Q: The target is an acetyltransferase, and the binder is an 80-residue minibinder.
Target sequence: MAPLAQEVADRFWLDDVIPEVTKRRRLFFAAEYEGKLVGTVQLIIALTPNQPHRCELAKLMVHPRARRLGIGRALVGQAIQRAQELGKMLLTLDTNTGDAGQALYASLGFKEAGVIPDYAWDPDGRARHSTTYMYKYL
Starting binder: MKKKEKFTILFSVGFDPSKYKTPEEVEKALKEYVEELEKRASRVEVLIFRDEDGRKVPLIRIFFSADDDDFLFKPLKLPN

Predicted complex (target, then binder):
């Protein structure tokens, strides 16, 4: 079988994010499984001028049908490796308090910095959730 | 790939051609860099894109297979 779904996913990803990648402001990581895009994460490496040592992890997403395959761990692990190679000293993120991602980050050596209550509305609009800020020295 | 639970991680980096004086120097440097990446990655692809100024920029796509070969965390040297 030709990898048509992979080529379409790759083209969409590259076309929508190319300026950020070519300007070295972010790295975009993708995971493919059975020819389909099933996960992503971003590493933000060009922050404010007084933060050349810090990078930020953002937008970790894994398709529900692919979550038991270790894809989230692999995506974040790749981002950590690239941050180390770039000479970054501090990697930060925030995640919904109590979400499965929080346990994943802790298992990868991130520590909690604090919780901000009422950070954002739940997708259904019925309640607000807290966010937990986490950090890892590289 | 016929194993049922293999997945691939990929990311992209730009290759800055402005650091070289001639197209031949760009091609040589890019080829050498790709050859080094291929020692540590499962697959490497090069695409040509244009930046905001219309200049051609090689974009290097770097793939790691997550099968039992432990490729996921091998160190790389990213381009300057």
């Amino acid at each position: 079988m030709a990898p048509l779904a992979q080529e379409v996913a790759d083209r969409f990803w590259l076309d929508d994010v190319i300026p950020e990648v070519t300007k070295r402001r972010r790295l975009f990581f993708a995971a493919e499984y059975e020819g389909k895009l099933v996960g992503t994460v971003q590493l933000i490496i060009a922050l404010t001028p007084n933060q050349p040592h810090r990078c930020e992890l953002a937008k970790l997403m894994v398709h529900p049908r692919a979550r038991r395959l270790g894809i989230g761990r692999a995506l974040v692990g790749q981002a950590i490796q690239r941050a180390q190679e770039l000479g970054k000293m501090l990697l930060t993120l925030d995640t919904n308090t109590g979400d499965a991602g929080q346990a994943l980050y802790a298992s990868l050596g991130f520590k909690e910095a604090g919780v901000i209550p009422d950070y954002a509305w739940d997708p259904d609009g019925r309640a607000r959730h807290s966010t937990t800020y986490m950090y890892k020295y590289l | 790939m016929k194993k049922k639970e293999k997945f691939t991680i990929l990311f992209s980096v730009g290759f800055d051609p402005s650091k070289y004086k001639t197209p031949e120097e760009v091609e040589k440097a890019l080829k050498e860099y790709v050859e080094e990446l291929e020692k540590r990655a499962s697959r490497v692809e090069v695409l040509i894109f244009r930046d905001e100024d219309g200049r051609k920029v090689p974009l290097i796509r770097i793939f790691f297979s997550a099968d039992d070969d432990d490729f996921l965390f091998k160190p790389l040297k990213l381009p300057n």
What does the site look like?

A: It centres on a target strand, R26 to Y33, flanked by a helical stretch bearing W13, I18 and V21 and a helix running from I71 to L86. The binder's first strand pairs with the target strand, and its C-terminal loop follows the latter helix. No binder here has been made or tested; structures and binding effects are all predictions.

Q: Each mutant is compared with the reference, the best design so far, initially the starting binder. What is the predicted consequence of the binder mutation F11Y for target engagement?

A: Probably much weaker engagement. F11, in the binder's first strand, rests against target F29 and R82, whereas the tyrosine mutant cannot be placed reliably. The added hydroxyl may be poorly accommodated in a snug, largely nonpolar spot.

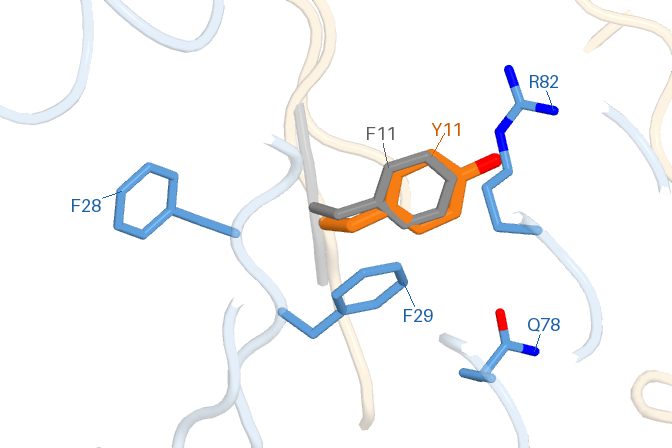
F11Y beside target F28, F29, Q78 and R82, with the old side chain gray, the new one orange and target residues blue. In every panel, a dashed line is a polar contact in that particular model; the text follows the consensus of the predictions, so the two can differ.

Q: Assume F11W were introduced. Is binding predicted to drop?

A: Yes, it is predicted to drop. Tryptophan keeps the contacts with target F29 and R82 and adds L27, while binder S12 and G14 gain backbone hydrogen bonds. Those gains don't explain the decline, though the larger ring may fit less comfortably than phenylalanine.

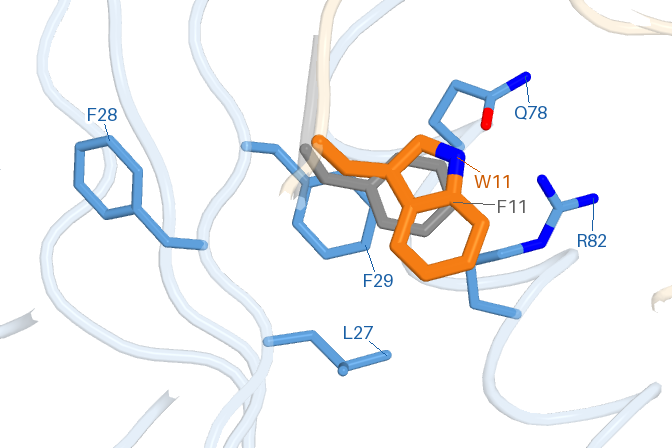
F11W with target L27, F28, F29, Q78 and R82.

Q: Does the F63L mutant outperform the reference?

A: No, it is predicted to underperform badly. F63, in the binder's third strand, has no lasting contact with the target, yet the mutant's placement becomes uncertain. The ring may support the binder's own fold.

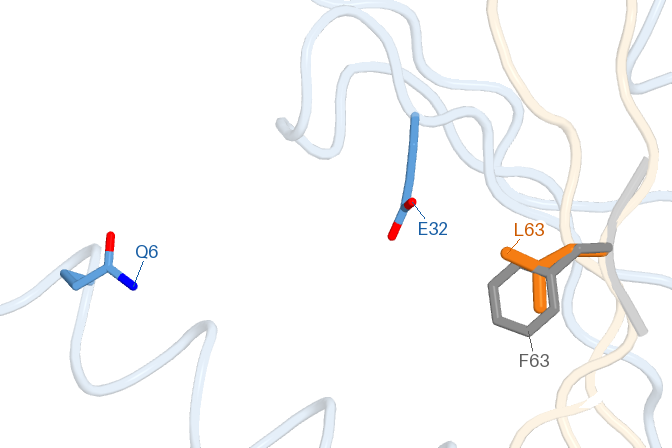
F63L with target Q6 and E32.

Q: Should G14L bind worse than the reference?

A: Yes, it is expected to bind worse. G14, in the binder's first strand, only grazes target V21, and leucine merely brushes V21, T22 and R24. Binder D16 gains a salt bridge to target R24 and binder L78 meets target R82, but binder P79 loses its backbone hydrogen bond to R24. Glycine's small size or flexibility may suit this position.

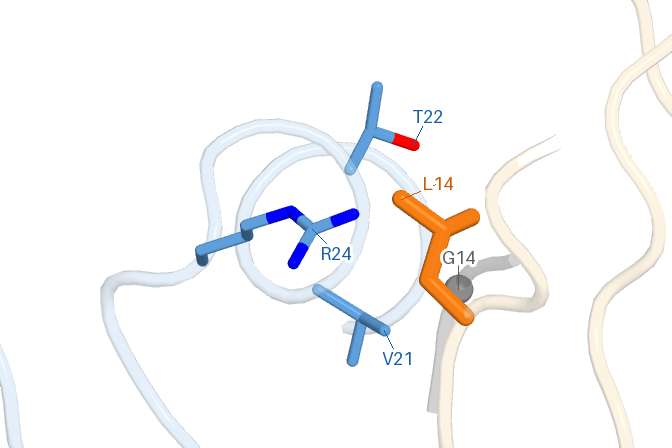
G14L with target V21, T22 and R24.

Q: How would you characterise the effect of F49T on binding?

A: Neutral: predicted binding is essentially unaltered. F49, in the binder's second strand, touches target I18; threonine keeps that contact and adds T22. Elsewhere, gains at target L27 and F28 accompany losses at E32, A74 and Q78. An aromatic ring seems dispensable here, and the reference stays.

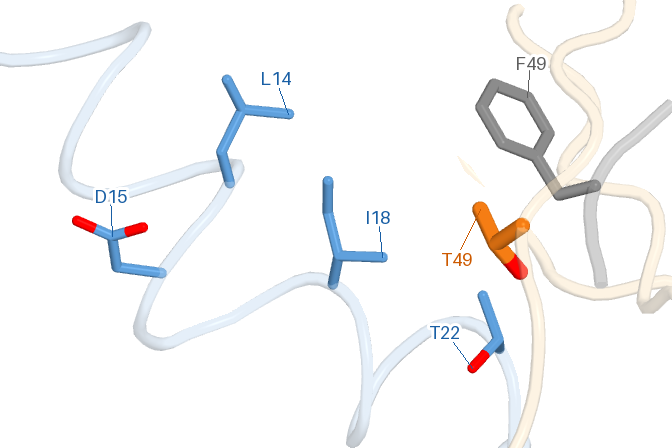
F49T with target L14, D15, I18 and T22.

Q: Should I expect L76T to leave binding intact, or change it?

A: Expect a large change for the worse. L76, in the binder's C-terminal loop, lies against target R82 and hydrogen-bonds through its backbone to target E85. With threonine, no dependable binding arrangement emerges. A short, polar side chain probably cannot cover the hydrocarbon stem of arginine as leucine does.

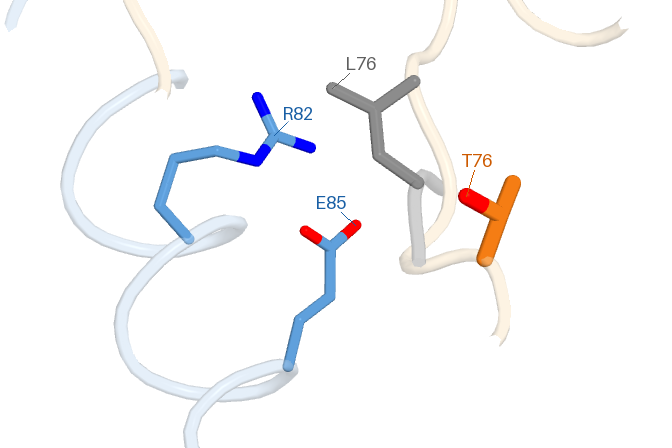
L76T, with the mutant laid onto the earlier design's pose, beside target R82 and E85.

Q: What would F11R do to target engagement?

A: Probably weaken it greatly. The binder's phenylalanine sits against target F29 and R82, but the arginine mutant has no trustworthy placement. It removes the ring and would put a positive charge near R82. Taken with tyrosine and tryptophan, this suggests a spot selective for both shape and nonpolar character.

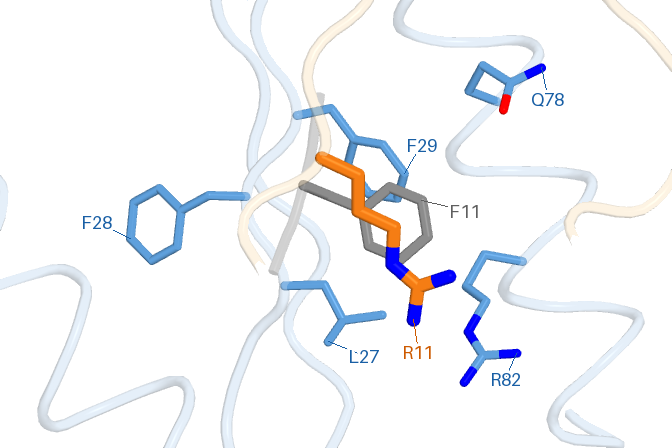
F11R with target L27, F28, F29, Q78 and R82.

Q: With F73I, is binding predicted to drop?

A: Yes, a drop is predicted. F73, in the binder's C-terminal loop, skims target G77 and Q81; isoleucine skims Q78 and Q81, and neighbouring binder L72 loses target A74. Such light contacts explain little, but isoleucine's branch close to the backbone may disturb the loop.

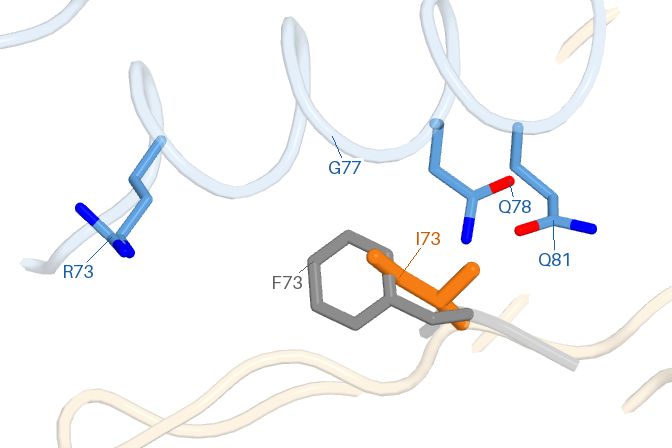
F73I with target R73, G77, Q78 and Q81.

Q: Does L10W outperform the reference?

A: Yes, it is predicted to outperform it, and becomes the new reference. L10, in the binder's first strand, touches target A30 and E32 and pairs with the A30 backbone. Tryptophan keeps all this, reaches target W13 and F28, and hydrogen-bonds to E32. Further along, binder S12 and G14 form backbone hydrogen bonds with target F28 and V21, although binder F7 loses target G70. The broad indole plausibly covers an aromatic patch beyond leucine's reach while offering its NH to the glutamate.

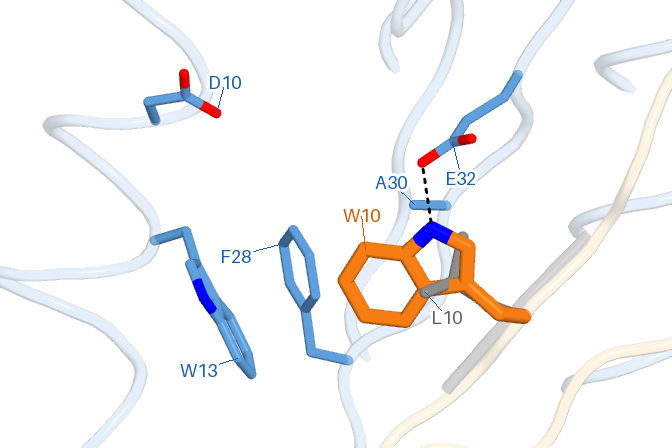
L10W with target D10, W13, F28, A30 and E32.

Q: With L10W in place, should P79Y bind worse than the reference?

A: No, it is expected to bind about the same, so it is not kept. P79, near the binder's C-terminus, makes a backbone hydrogen bond to target R24. Tyrosine instead rests against target R24, I45 and L86. Binder R61 gains a salt bridge to target E32, but the bond between binder G14 and target V21 disappears. Gains and losses may cancel.

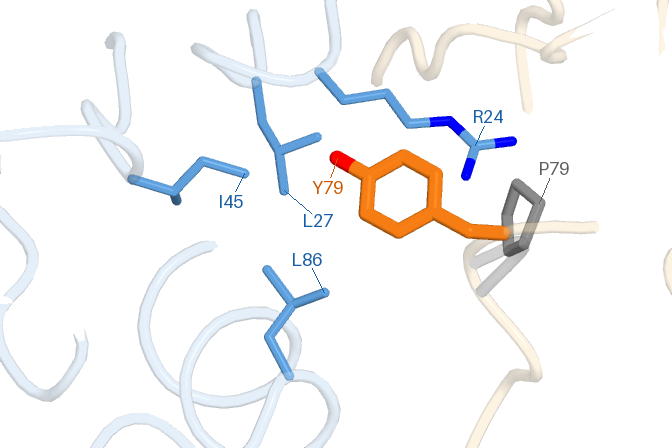
P79Y with target R24, L27, I45 and L86.

Q: What is the effect of P75H on binding?

A: Neutral: predicted binding hardly moves, and the reference stays. P75, in the same binder loop, has only glancing contact with target Q81, R82 and E85. Histidine settles against E85 and hydrogen-bonds to it, but such a bond may be worth little where water competes for both partners.

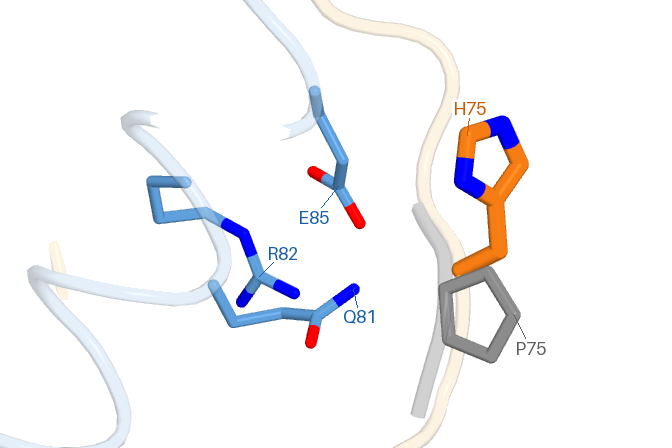
P75H with target Q81, R82 and E85.

Q: Would F73Y leave binding intact, or change it?

A: It is predicted to leave it intact, and is not adopted. Either ring at this binder position just brushes target Q81, so the hydroxyl probably has room in solvent. Binder F71 and L72 lose touch with target A74 and G77, respectively, while binder F7 regains target G70.

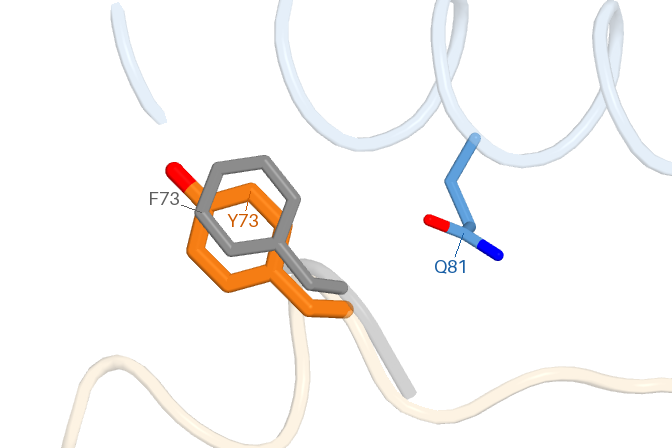
F73Y with target Q81.

Q: What consequence is predicted for S42D?

A: Probably stronger engagement, making L10W/S42D the reference. Neither serine nor aspartate at this position in the binder's second strand makes lasting target contact. Elsewhere, binder D16 gains a salt bridge to target R24 and binder F7 meets target G70, while contacts with target A31 and A74 and a backbone bond from binder G14 to R24 are lost. Any benefit looks indirect, perhaps through the binder's charge or conformation; the contacts don't settle it.

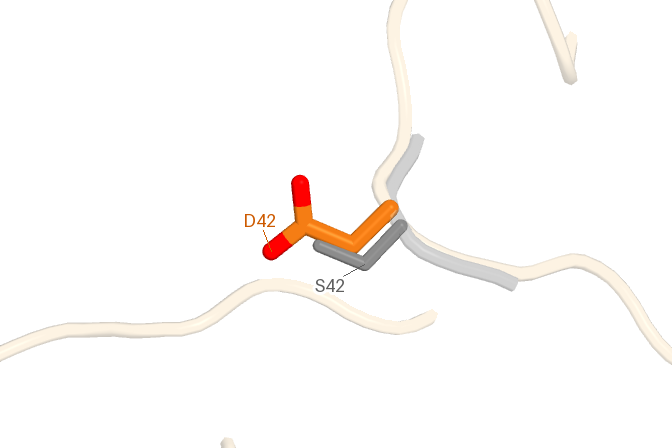
S42D, with no target residue close enough to be drawn.

Q: Suppose F73L were added to that. Is binding predicted to drop?

A: No, it is predicted to stay level, so the reference is unchanged. Here binder F73 leans on target Q78 and makes a backbone hydrogen bond to target Q81. Leucine keeps only the bond, while binder L72 picks up Q81. Since leucine and tyrosine are tolerated, isoleucine's shape seems a likelier problem than its lack of a ring.

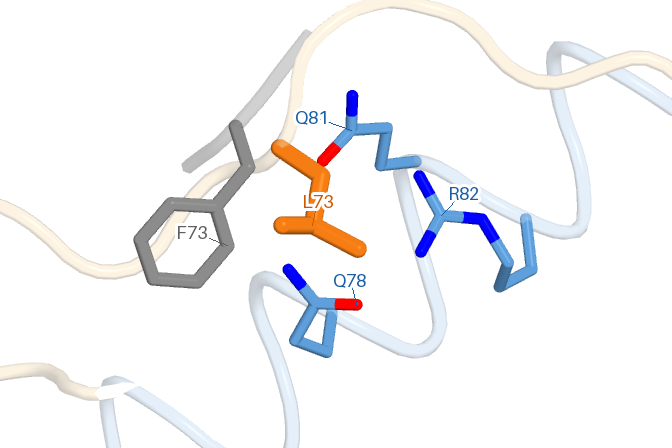
F73L with target Q78, Q81 and R82.

Q: Does L59K outperform the reference?

A: No, it is predicted to underperform. L59, in the binder's third strand, nestles against target W13, V21 and T22. Lysine trades W13 and V21 for a salt bridge with target D16 and hydrogen bonds to target T22 and the D15 backbone. Binder S12, G14 and F49 also lose their contacts with target W13, V21 and I18, respectively. The new polar links apparently cannot repay the lost hydrophobic packing.

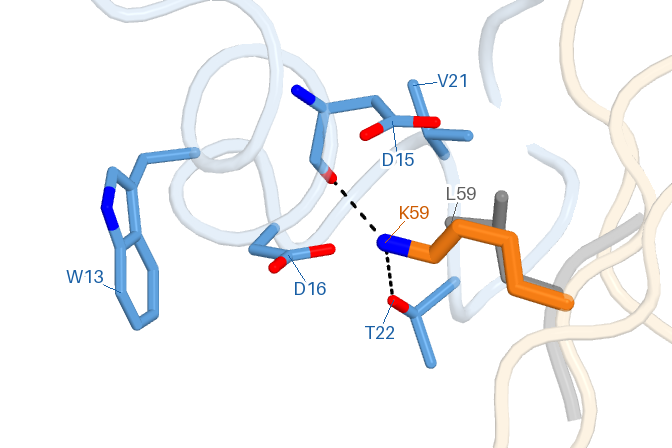
L59K with target W13, D15, D16, V21 and T22.

Q: Should D68S bind worse than the reference?

A: No, about the same is expected, and it is not kept. D68, in a binder loop, touches target G70 and holds target R73 through a salt bridge and a backbone hydrogen bond. Serine gives these up and only grazes target L69 and G70. The charge pair is probably exposed and contributes little overall.

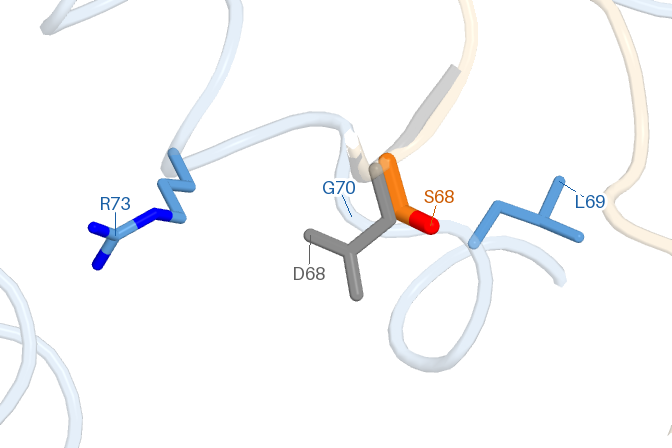
D68S with target L69, G70 and R73.

Q: How would you describe the effect of I9T?

A: Unfavourable: predicted binding suffers. I9, in the binder's first strand, fits against target A74, L75 and Q78. Threonine replaces that packing with a hydrogen bond to Q78, while binder F71 loses its own backbone bond to Q78. Both side chains branch alike, so the smaller size and greater polarity are the likely cost.

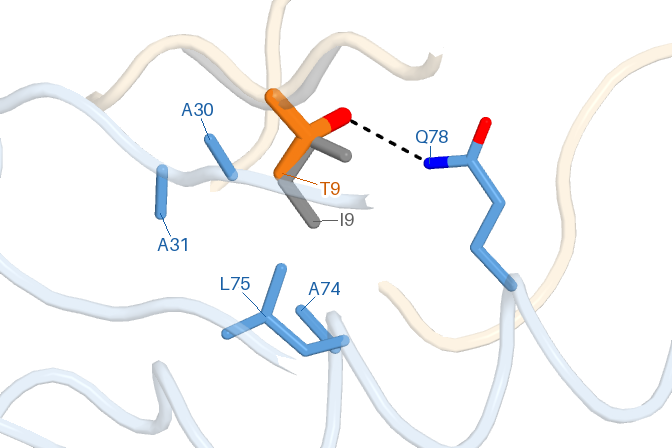
I9T with target A30, A31, A74, L75 and Q78.

Q: Should I expect L76Q to leave binding intact, or change it?

A: Expect a change for the worse. Binder L76 covers target R82 and makes a backbone hydrogen bond to target E85; glutamine merely skims E85, and binder L78 loses target L86. As with threonine, a polar side chain seems a poor replacement for this hydrophobic support.

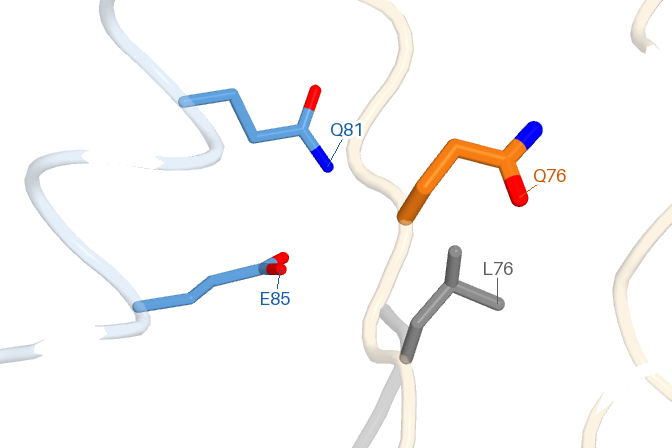
L76Q, with the old binder laid onto the new pose, beside target Q81 and E85.

Q: Which design comes out best overall?

A: L10W/S42D, which is predicted to bind far better than the starting binder, with a confidently modelled interface.
Final binder: MKKKEKFTIWFSVGFDPSKYKTPEEVEKALKEYVEELEKRADRVEVLIFRDEDGRKVPLIRIFFSADDDDFLFKPLKLPN

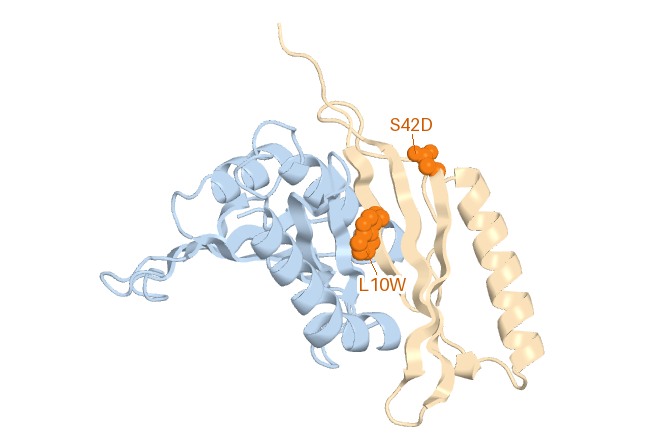
The whole final complex, with the target pale blue, the binder pale orange and the side chains that differ from the start as orange spheres.

Q: What does this target want from a binder?

A: The predictions favour a strand that pairs with the backbone of target F28, A30 and E32 and carries well-fitted hydrophobic side chains. On the binder, that means isoleucine at 9 against the target helix, tryptophan at 10 across target W13 and F28, and phenylalanine at 11 against target F29 and R82. Leucines at binder 59 and 76 cover target W13/V21 and R82, respectively. Glycine at 14, aspartate at 42 and phenylalanine at 63 are also favoured, the latter two without steady target contact.

Binder positions 49, 68, 75 and 79 tolerate the changes tried, and 73 accepts tyrosine or leucine but fares worse with isoleucine. The predictions argue against enlarging or charging F11, and against swapping hydrophobic packing at 9, 59 or 76 for polar side chains, even where new hydrogen bonds or salt bridges appear.